# Fitting a minibinder to a HipA N-terminal domain

This site poses a mixed chemical problem: a binder must cover a hydrophobic patch while satisfying the polar side chains and exposed backbone in the loops around it. The target is a HipA N-terminal domain-containing protein from Weeksellaceae, and the binder has 69 residues and three helices.

Target sequence: MLGLGRILAILRKEGSSVSVDEIIDASNSYELQPIVKSFNLFLKDLKVGVLSYSKESSIWHFEYSEEFKNNSNDYNLIIGFPDINKKYESDKLWPFFNIRIPGLKQPKVKEILIKENISPDDNVQLLERFGKRSISNPFELQVNI

Starting binder: NENEYPYSEDQLIEYIMYLYKELQDDDVDDDEMKKLFKALKPLSPETLRKIIKILEEMLKEKKEKEESQ

All structures here, and the effects of all mutations, are inferred from computer predictions rather than measured. Each round mutates the binder and compares it with the best design so far, called the reference.

## Helix 1 and its flanking loops

Round 1 pairs V28->K with E56->D and scores below the reference. Binder V28, in the loop after helix 1, only grazes target G103 and Q106, while E56 in helix 3 has no lasting contact. The variant cannot be placed reliably, and these sparse contacts don't explain why.

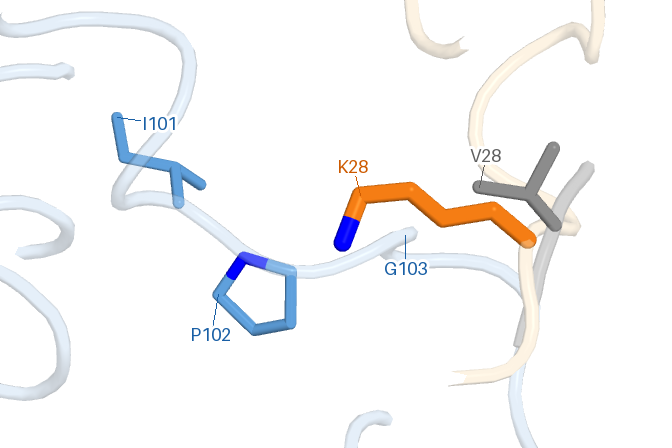
V28->K near target I101, P102 and G103, with the old side chain gray, the new one orange and the target's residues blue. Throughout, dashed lines are the polar contacts of just the one model drawn; a bond that most other predictions lack is treated as absent in the text.

In round 2, Y7->W with E14->Y is computed to be strongly unfavorable. Y7, just before helix 1, rests on target I79, and E14, within that helix, hydrogen bonds to target S134, S136 and N137. No dependable pose emerges, perhaps because a large ring fits that polar cluster poorly, though tryptophan could also be responsible.

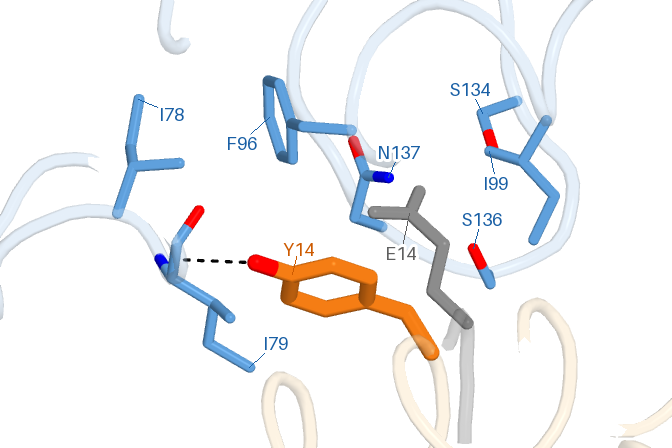
E14->Y with target F96, S134, S136 and N137.

Round 3 combines K21->Q, K34->F and F37->Y, and falls below the reference. K21 in helix 1 donates hydrogen bonds to target N98 and the I101 backbone. In helix 2, K34 brushes target I135 and F37 leans on S136. Glutamine may lack lysine's reach, but the pose is too uncertain to tell.

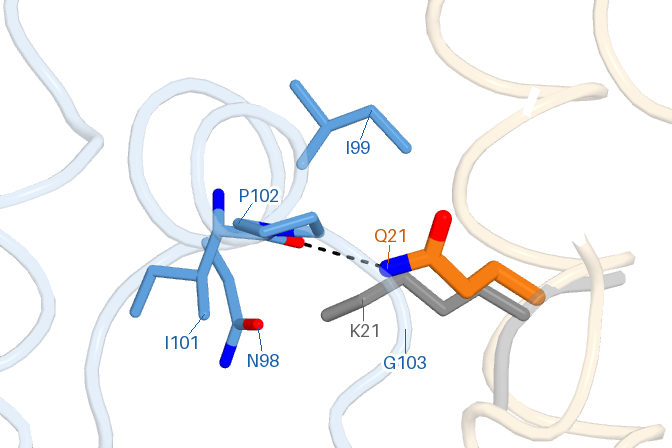
K21->Q beside target N98, I99 and I101.

Y18->F and R49->Q, in round 4, score about level with the reference. Phenylalanine covers the same target residues as tyrosine, P95, N98 and I99, suggesting that this helix 1 position relies on its ring more than its hydroxyl. Position 49, in helix 3, stays out of the interface.

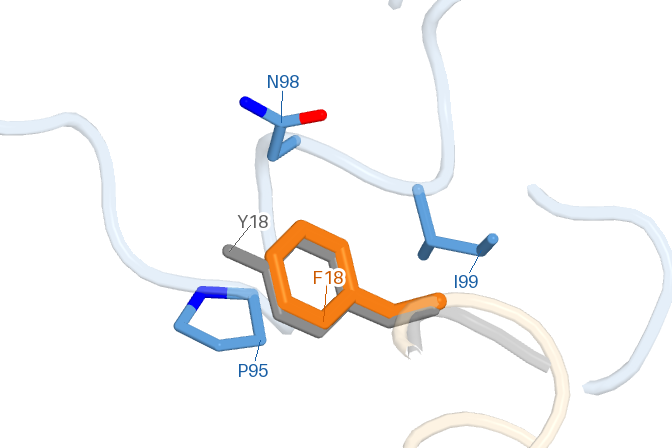
Y18->F against target P95, N98 and I99.

Round 5 tries Y7->F and L43->K, with essentially no change in score. F7 gives up tyrosine's contact with target I79, so that contact seems dispensable here. Loop position 43 has no consistent partner with either side chain.

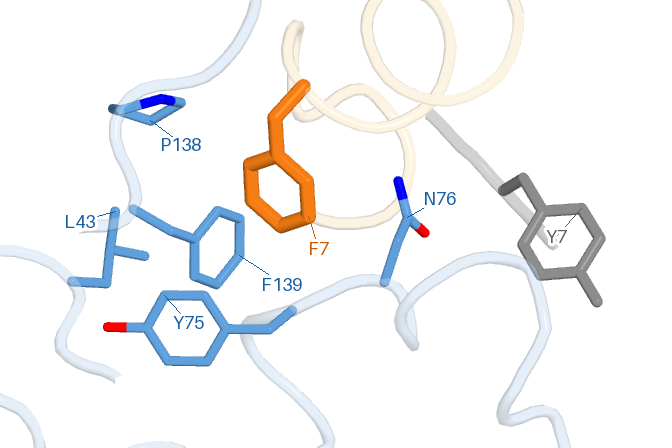
Y7->F with target N76, P138 and F139, the old binder laid onto the new pose.

Round 6 brings Y18->W, F37->H and K50->A, and roughly ties the reference. W18 keeps tyrosine's contacts and adds a hydrogen bond to target N98, while H37 touches target I135 as well as S136. A50, in helix 3, contacts nothing. Binder K21 loses its bond to N98 and D26 its backbone pairing with target L104, so gains and losses may cancel.

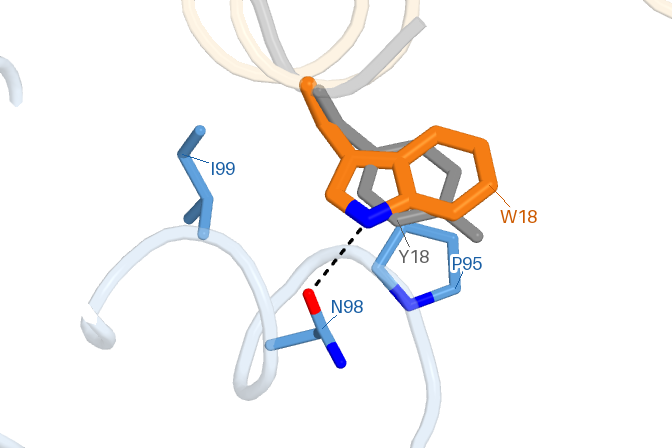
Y18->W beside target P95, N98 and I99.

For round 7, Q11->H, K34->R and L43->P together score far below the reference, leaving the placement unresolved. Q11 in helix 1 hydrogen bonds to the target's L77 backbone and lies against I78 and I79. Histidine may miss that bond, or proline may distort the binder's loop; the arginine's share is unknown.

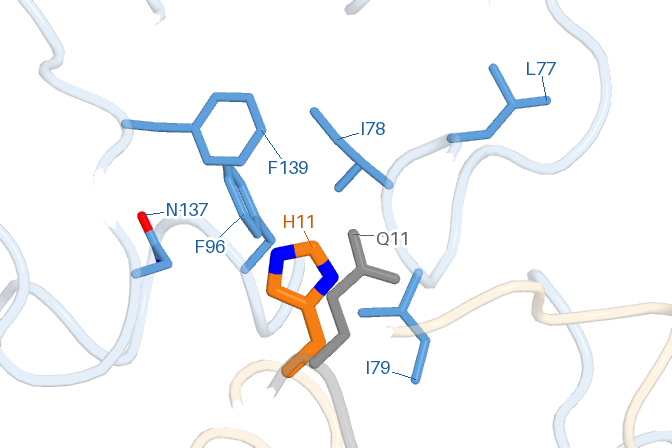
Q11->H near target L77, I78 and I79, the variant laid onto the earlier pose.

Round 8 couples Y18->W with A39->W, and the result is computed to be very unfavorable. There is no trustworthy pose. Since W18 was accommodated in round 6, suspicion falls on position 39 in helix 2. Alanine there has no stable target contact, so a bulky replacement might disturb the binder's own packing.

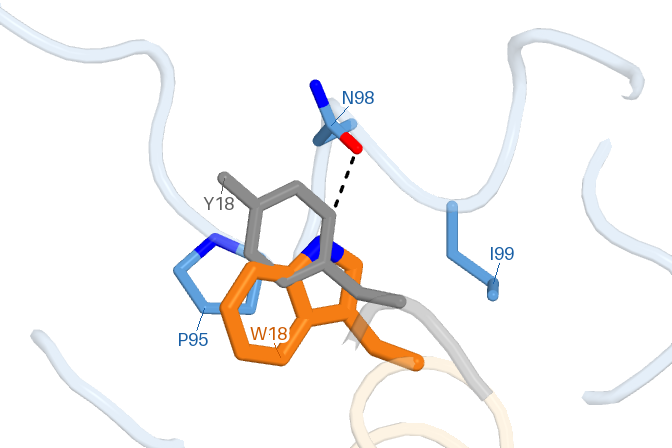
Y18->W with target P95, N98 and I99.

## The acidic loop and the helices around it

V28->H, K50->A and I51->M make up round 9 and score on a par with the reference. Where valine only skimmed the target, H28 sits against G103 and hydrogen bonds to its backbone. Both helix 3 positions stay clear. The binder shifts, and its K21 loses the bond to target I101, which may offset the new one.

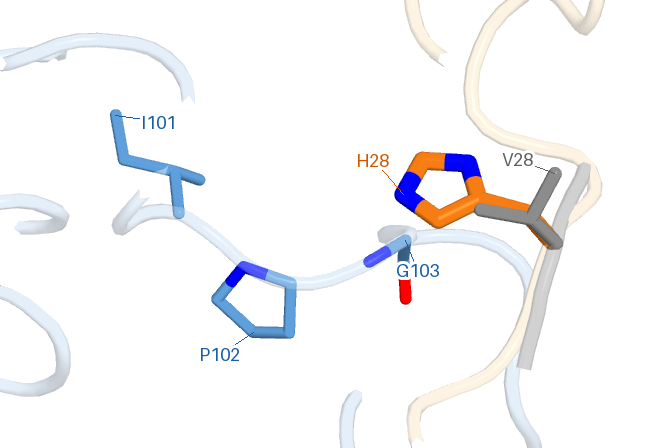
V28->H beside target P102 and G103.

In round 10, E32->K plus K53->H is computed to be unfavorable, and the docking becomes uncertain. Neither original residue, in helices 2 and 3 respectively, holds on to the target, so direct contacts offer no explanation.

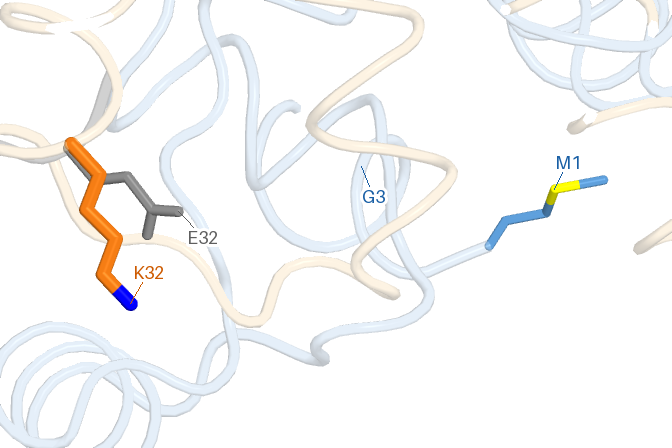
E32->K with target M1 and G3.

Round 11 introduces V28->L and D30->W, scoring below the reference. D30, at the start of helix 2, hydrogen bonds to target Q106 and forms a salt bridge with K108. Tryptophan cannot replace that charge pairing, a plausible cost, although leucine's role is inseparable and no firm pose is available.

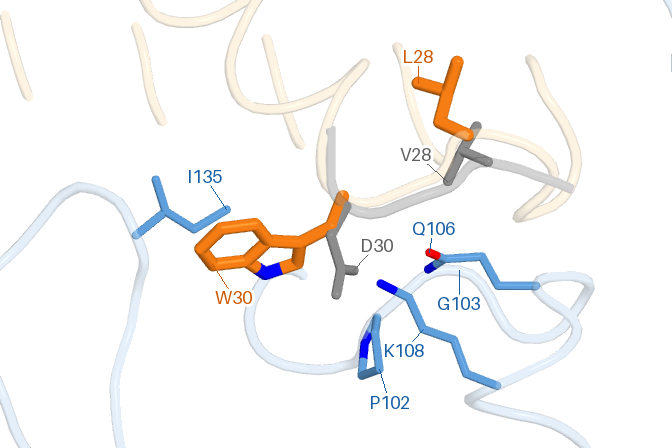
D30->W and V28->L near target G103, Q106 and K108.

With D26->E and R49->E, round 12 drops far below the reference and yields no convincing placement. D26 pairs backbone to backbone with target L104, and a longer side chain might unsettle that loop geometry. Position 49 accepted glutamine earlier, but a full charge reversal could affect the binder itself.

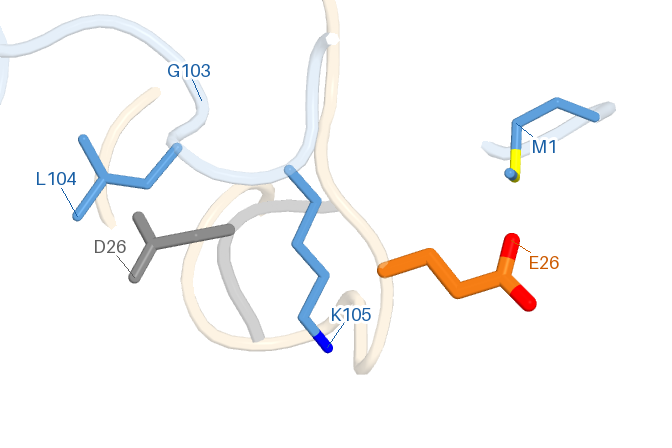
D26->E near target G103, L104 and K105, the variant laid onto the earlier pose.

## The N-terminal loop and the face of helix 1

Round 13, Q11->W with D25->N, leaves the score about where it was. W11 trades glutamine's bond to target L77 for contact with G80, F81, P95 and F96, a largely nonpolar surface that suits an indole. N25 retains only a light touch on target K105, where aspartate's backbone made a hydrogen bond. As the binder shifts, its Y7 leaves target I79 and its E14 leaves N137, apparently balancing the gain.

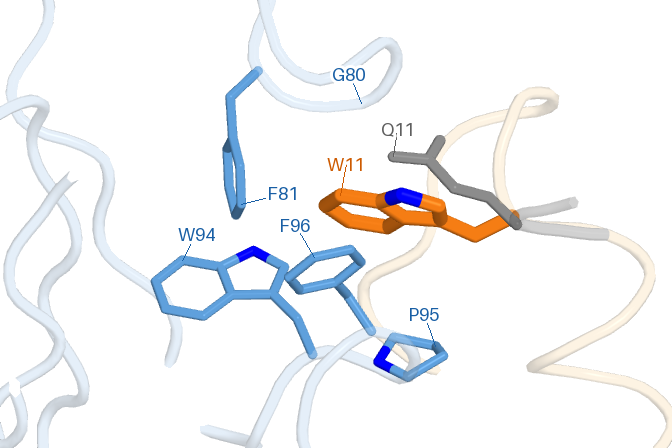
Q11->W with target G80, F81, P95 and F96, the old binder laid onto the new pose.

The round 14 set of Y7->L, V28->L and L43->M is computed to be highly unfavorable, with no settled pose. Leucine removes the ring next to target I79, but losing that contact was harmless in round 5. L28 also appeared in round 11's lower-scoring variant, making it a suspect without isolating it.

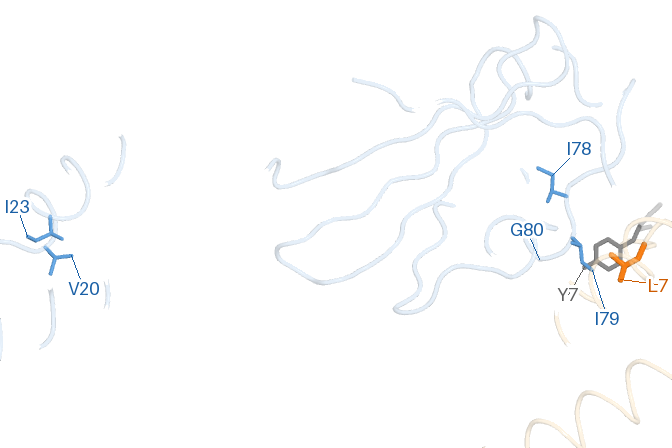
Y7->L near target I78, I79 and G80.

Round 15 tests Y18->H and T47->N, which score well below the reference and leave the binder's position in doubt. Histidine is smaller and more polar than the other rings tried at 18, and may cover target P95 and I99 poorly. T47 has no regular target contact, though changing it could affect helix 3.

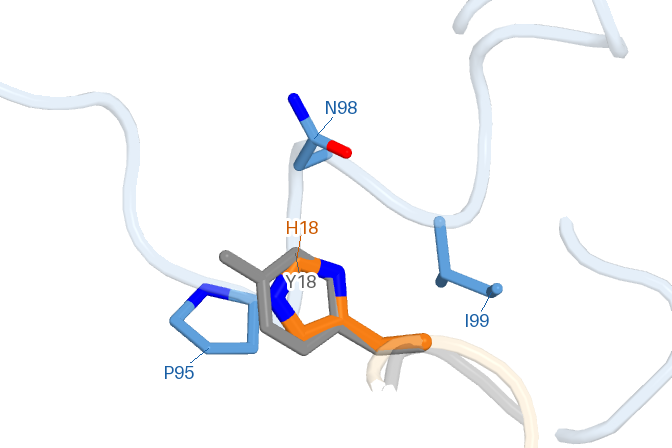
Y18->H against target P95, N98 and I99.

In round 16, P6->K with Y18->W scores far above the reference and replaces it. W18 again spans target P95, N98 and I99, taking over the hydrogen bond to N98 from binder K21. Proline at 6 grazed target N76; lysine also approaches L77 and offers a backbone NH that proline lacks. Given W18's mixed results, the freer loop may matter, but the credit belongs to the pair.

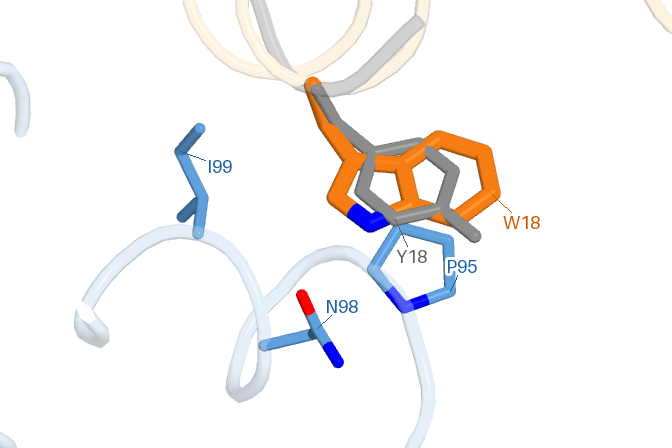
Y18->W over target P95, N98 and I99.

Round 17 adds N1->S and D10->I, is computed to be favorable, and becomes the reference. D10 in helix 1 hardly reached target S136, whereas I10 nestles against S136 and N137. Binder K6 also settles onto target L77, and Q11 onto I78 and F96. Position 1 stays free, so replacing a charge with nonpolar bulk at the interface is the likelier cause.

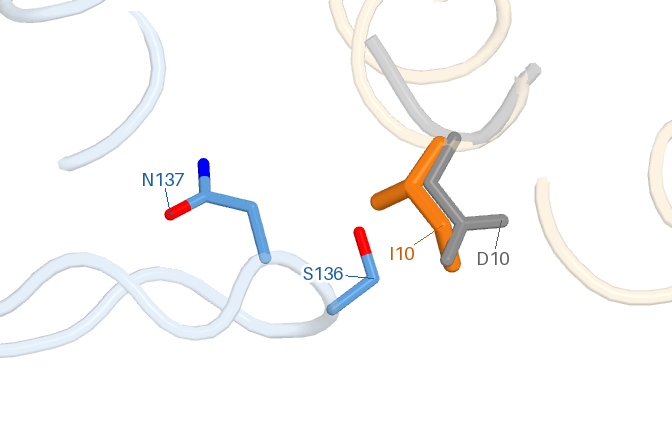
D10->I beside target S136 and N137.

Q11->W and D29->Y, in round 18, score far below this reference. W11 touches target I79, G80 and F96 but forfeits glutamine's bonds to the L77 and I79 backbone. Y29, in the acidic loop, extends its contact from target Q106 to P107. The binder moves, pulling its K6 off target L77 and its Y7 off I79. Since W11 was tolerated in round 13, either the newer loop arrangement depends on glutamine or Y29 may be costly.

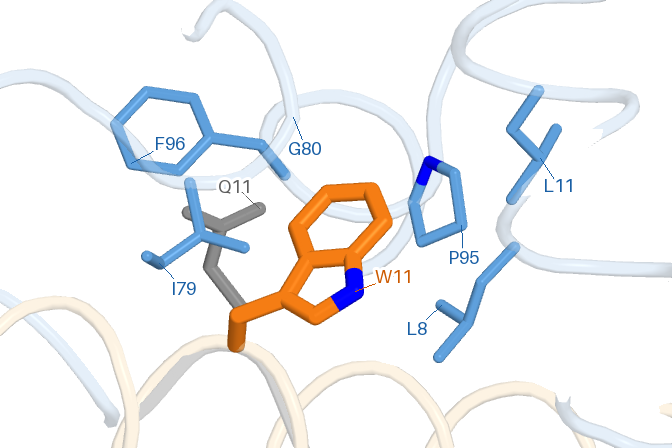
Q11->W with target I79, G80 and F96, the old binder laid onto the new pose.

Round 19 combines E4->Y, E14->T and Q24->K, scores above the reference, and is kept. Y4 lies against target I79, where glutamate had no steady partner. T14 loses the bond to target S134 but still bonds to S136 and N137 and now touches F96, a dual role suited to its hydroxyl and methyl. Position 24, in helix 1, remains unengaged, and binder K6 lets go of target L77. No single mutation can be credited.

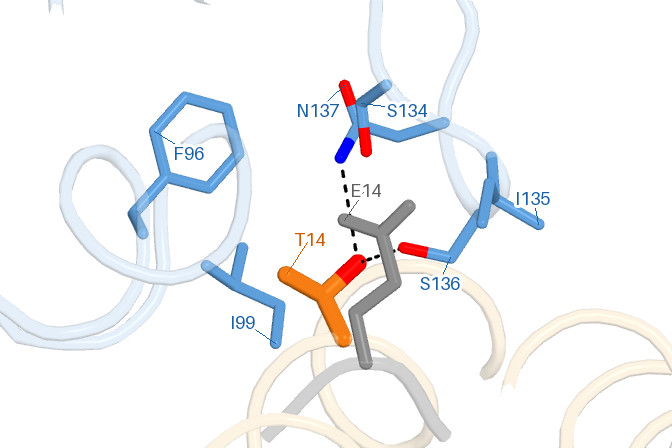
E14->T among target F96, S136 and N137.

## The whole interface

The best design carries N1->S, E4->Y, P6->K, D10->I, E14->T, Y18->W and Q24->K. It scores far above the start, and its interface is predicted with confidence.

Final binder: SENYYKYSEIQLITYIMWLYKELKDDDVDDDEMKKLFKALKPLSPETLRKIIKILEEMLKEKKEKEESQ

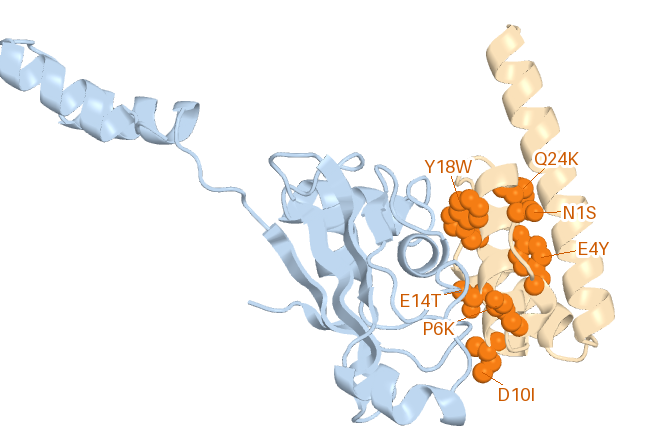
The final complex, with the target pale blue, the binder pale orange and the changed side chains as orange spheres.

The predictions favor a helix 1 that is nonpolar at the center and hydrogen bonds at the edges. Binder position 18 suits a large aromatic over target P95 and I99, with tryptophan also bonding to N98. Y15 and M17 fill out this patch, and Y4 and Y7 cover target I79. Toward the target's S136 and N137, the favored combination is nonpolar I10 and small, polar T14, with F37 alongside.

At the margins, the models favor keeping Q11 for the target's I79 backbone, K21 for its I101 backbone, and D25, D26 and D30 along its L104 to Q106 loop. Variants with tyrosine at 14, histidine at 11 or 18, leucine at 28, or tryptophan at 30 or 39 all score lower, though always alongside other mutations. Positions away from the target also deserve care, since changing only those can still lower the predicted fit.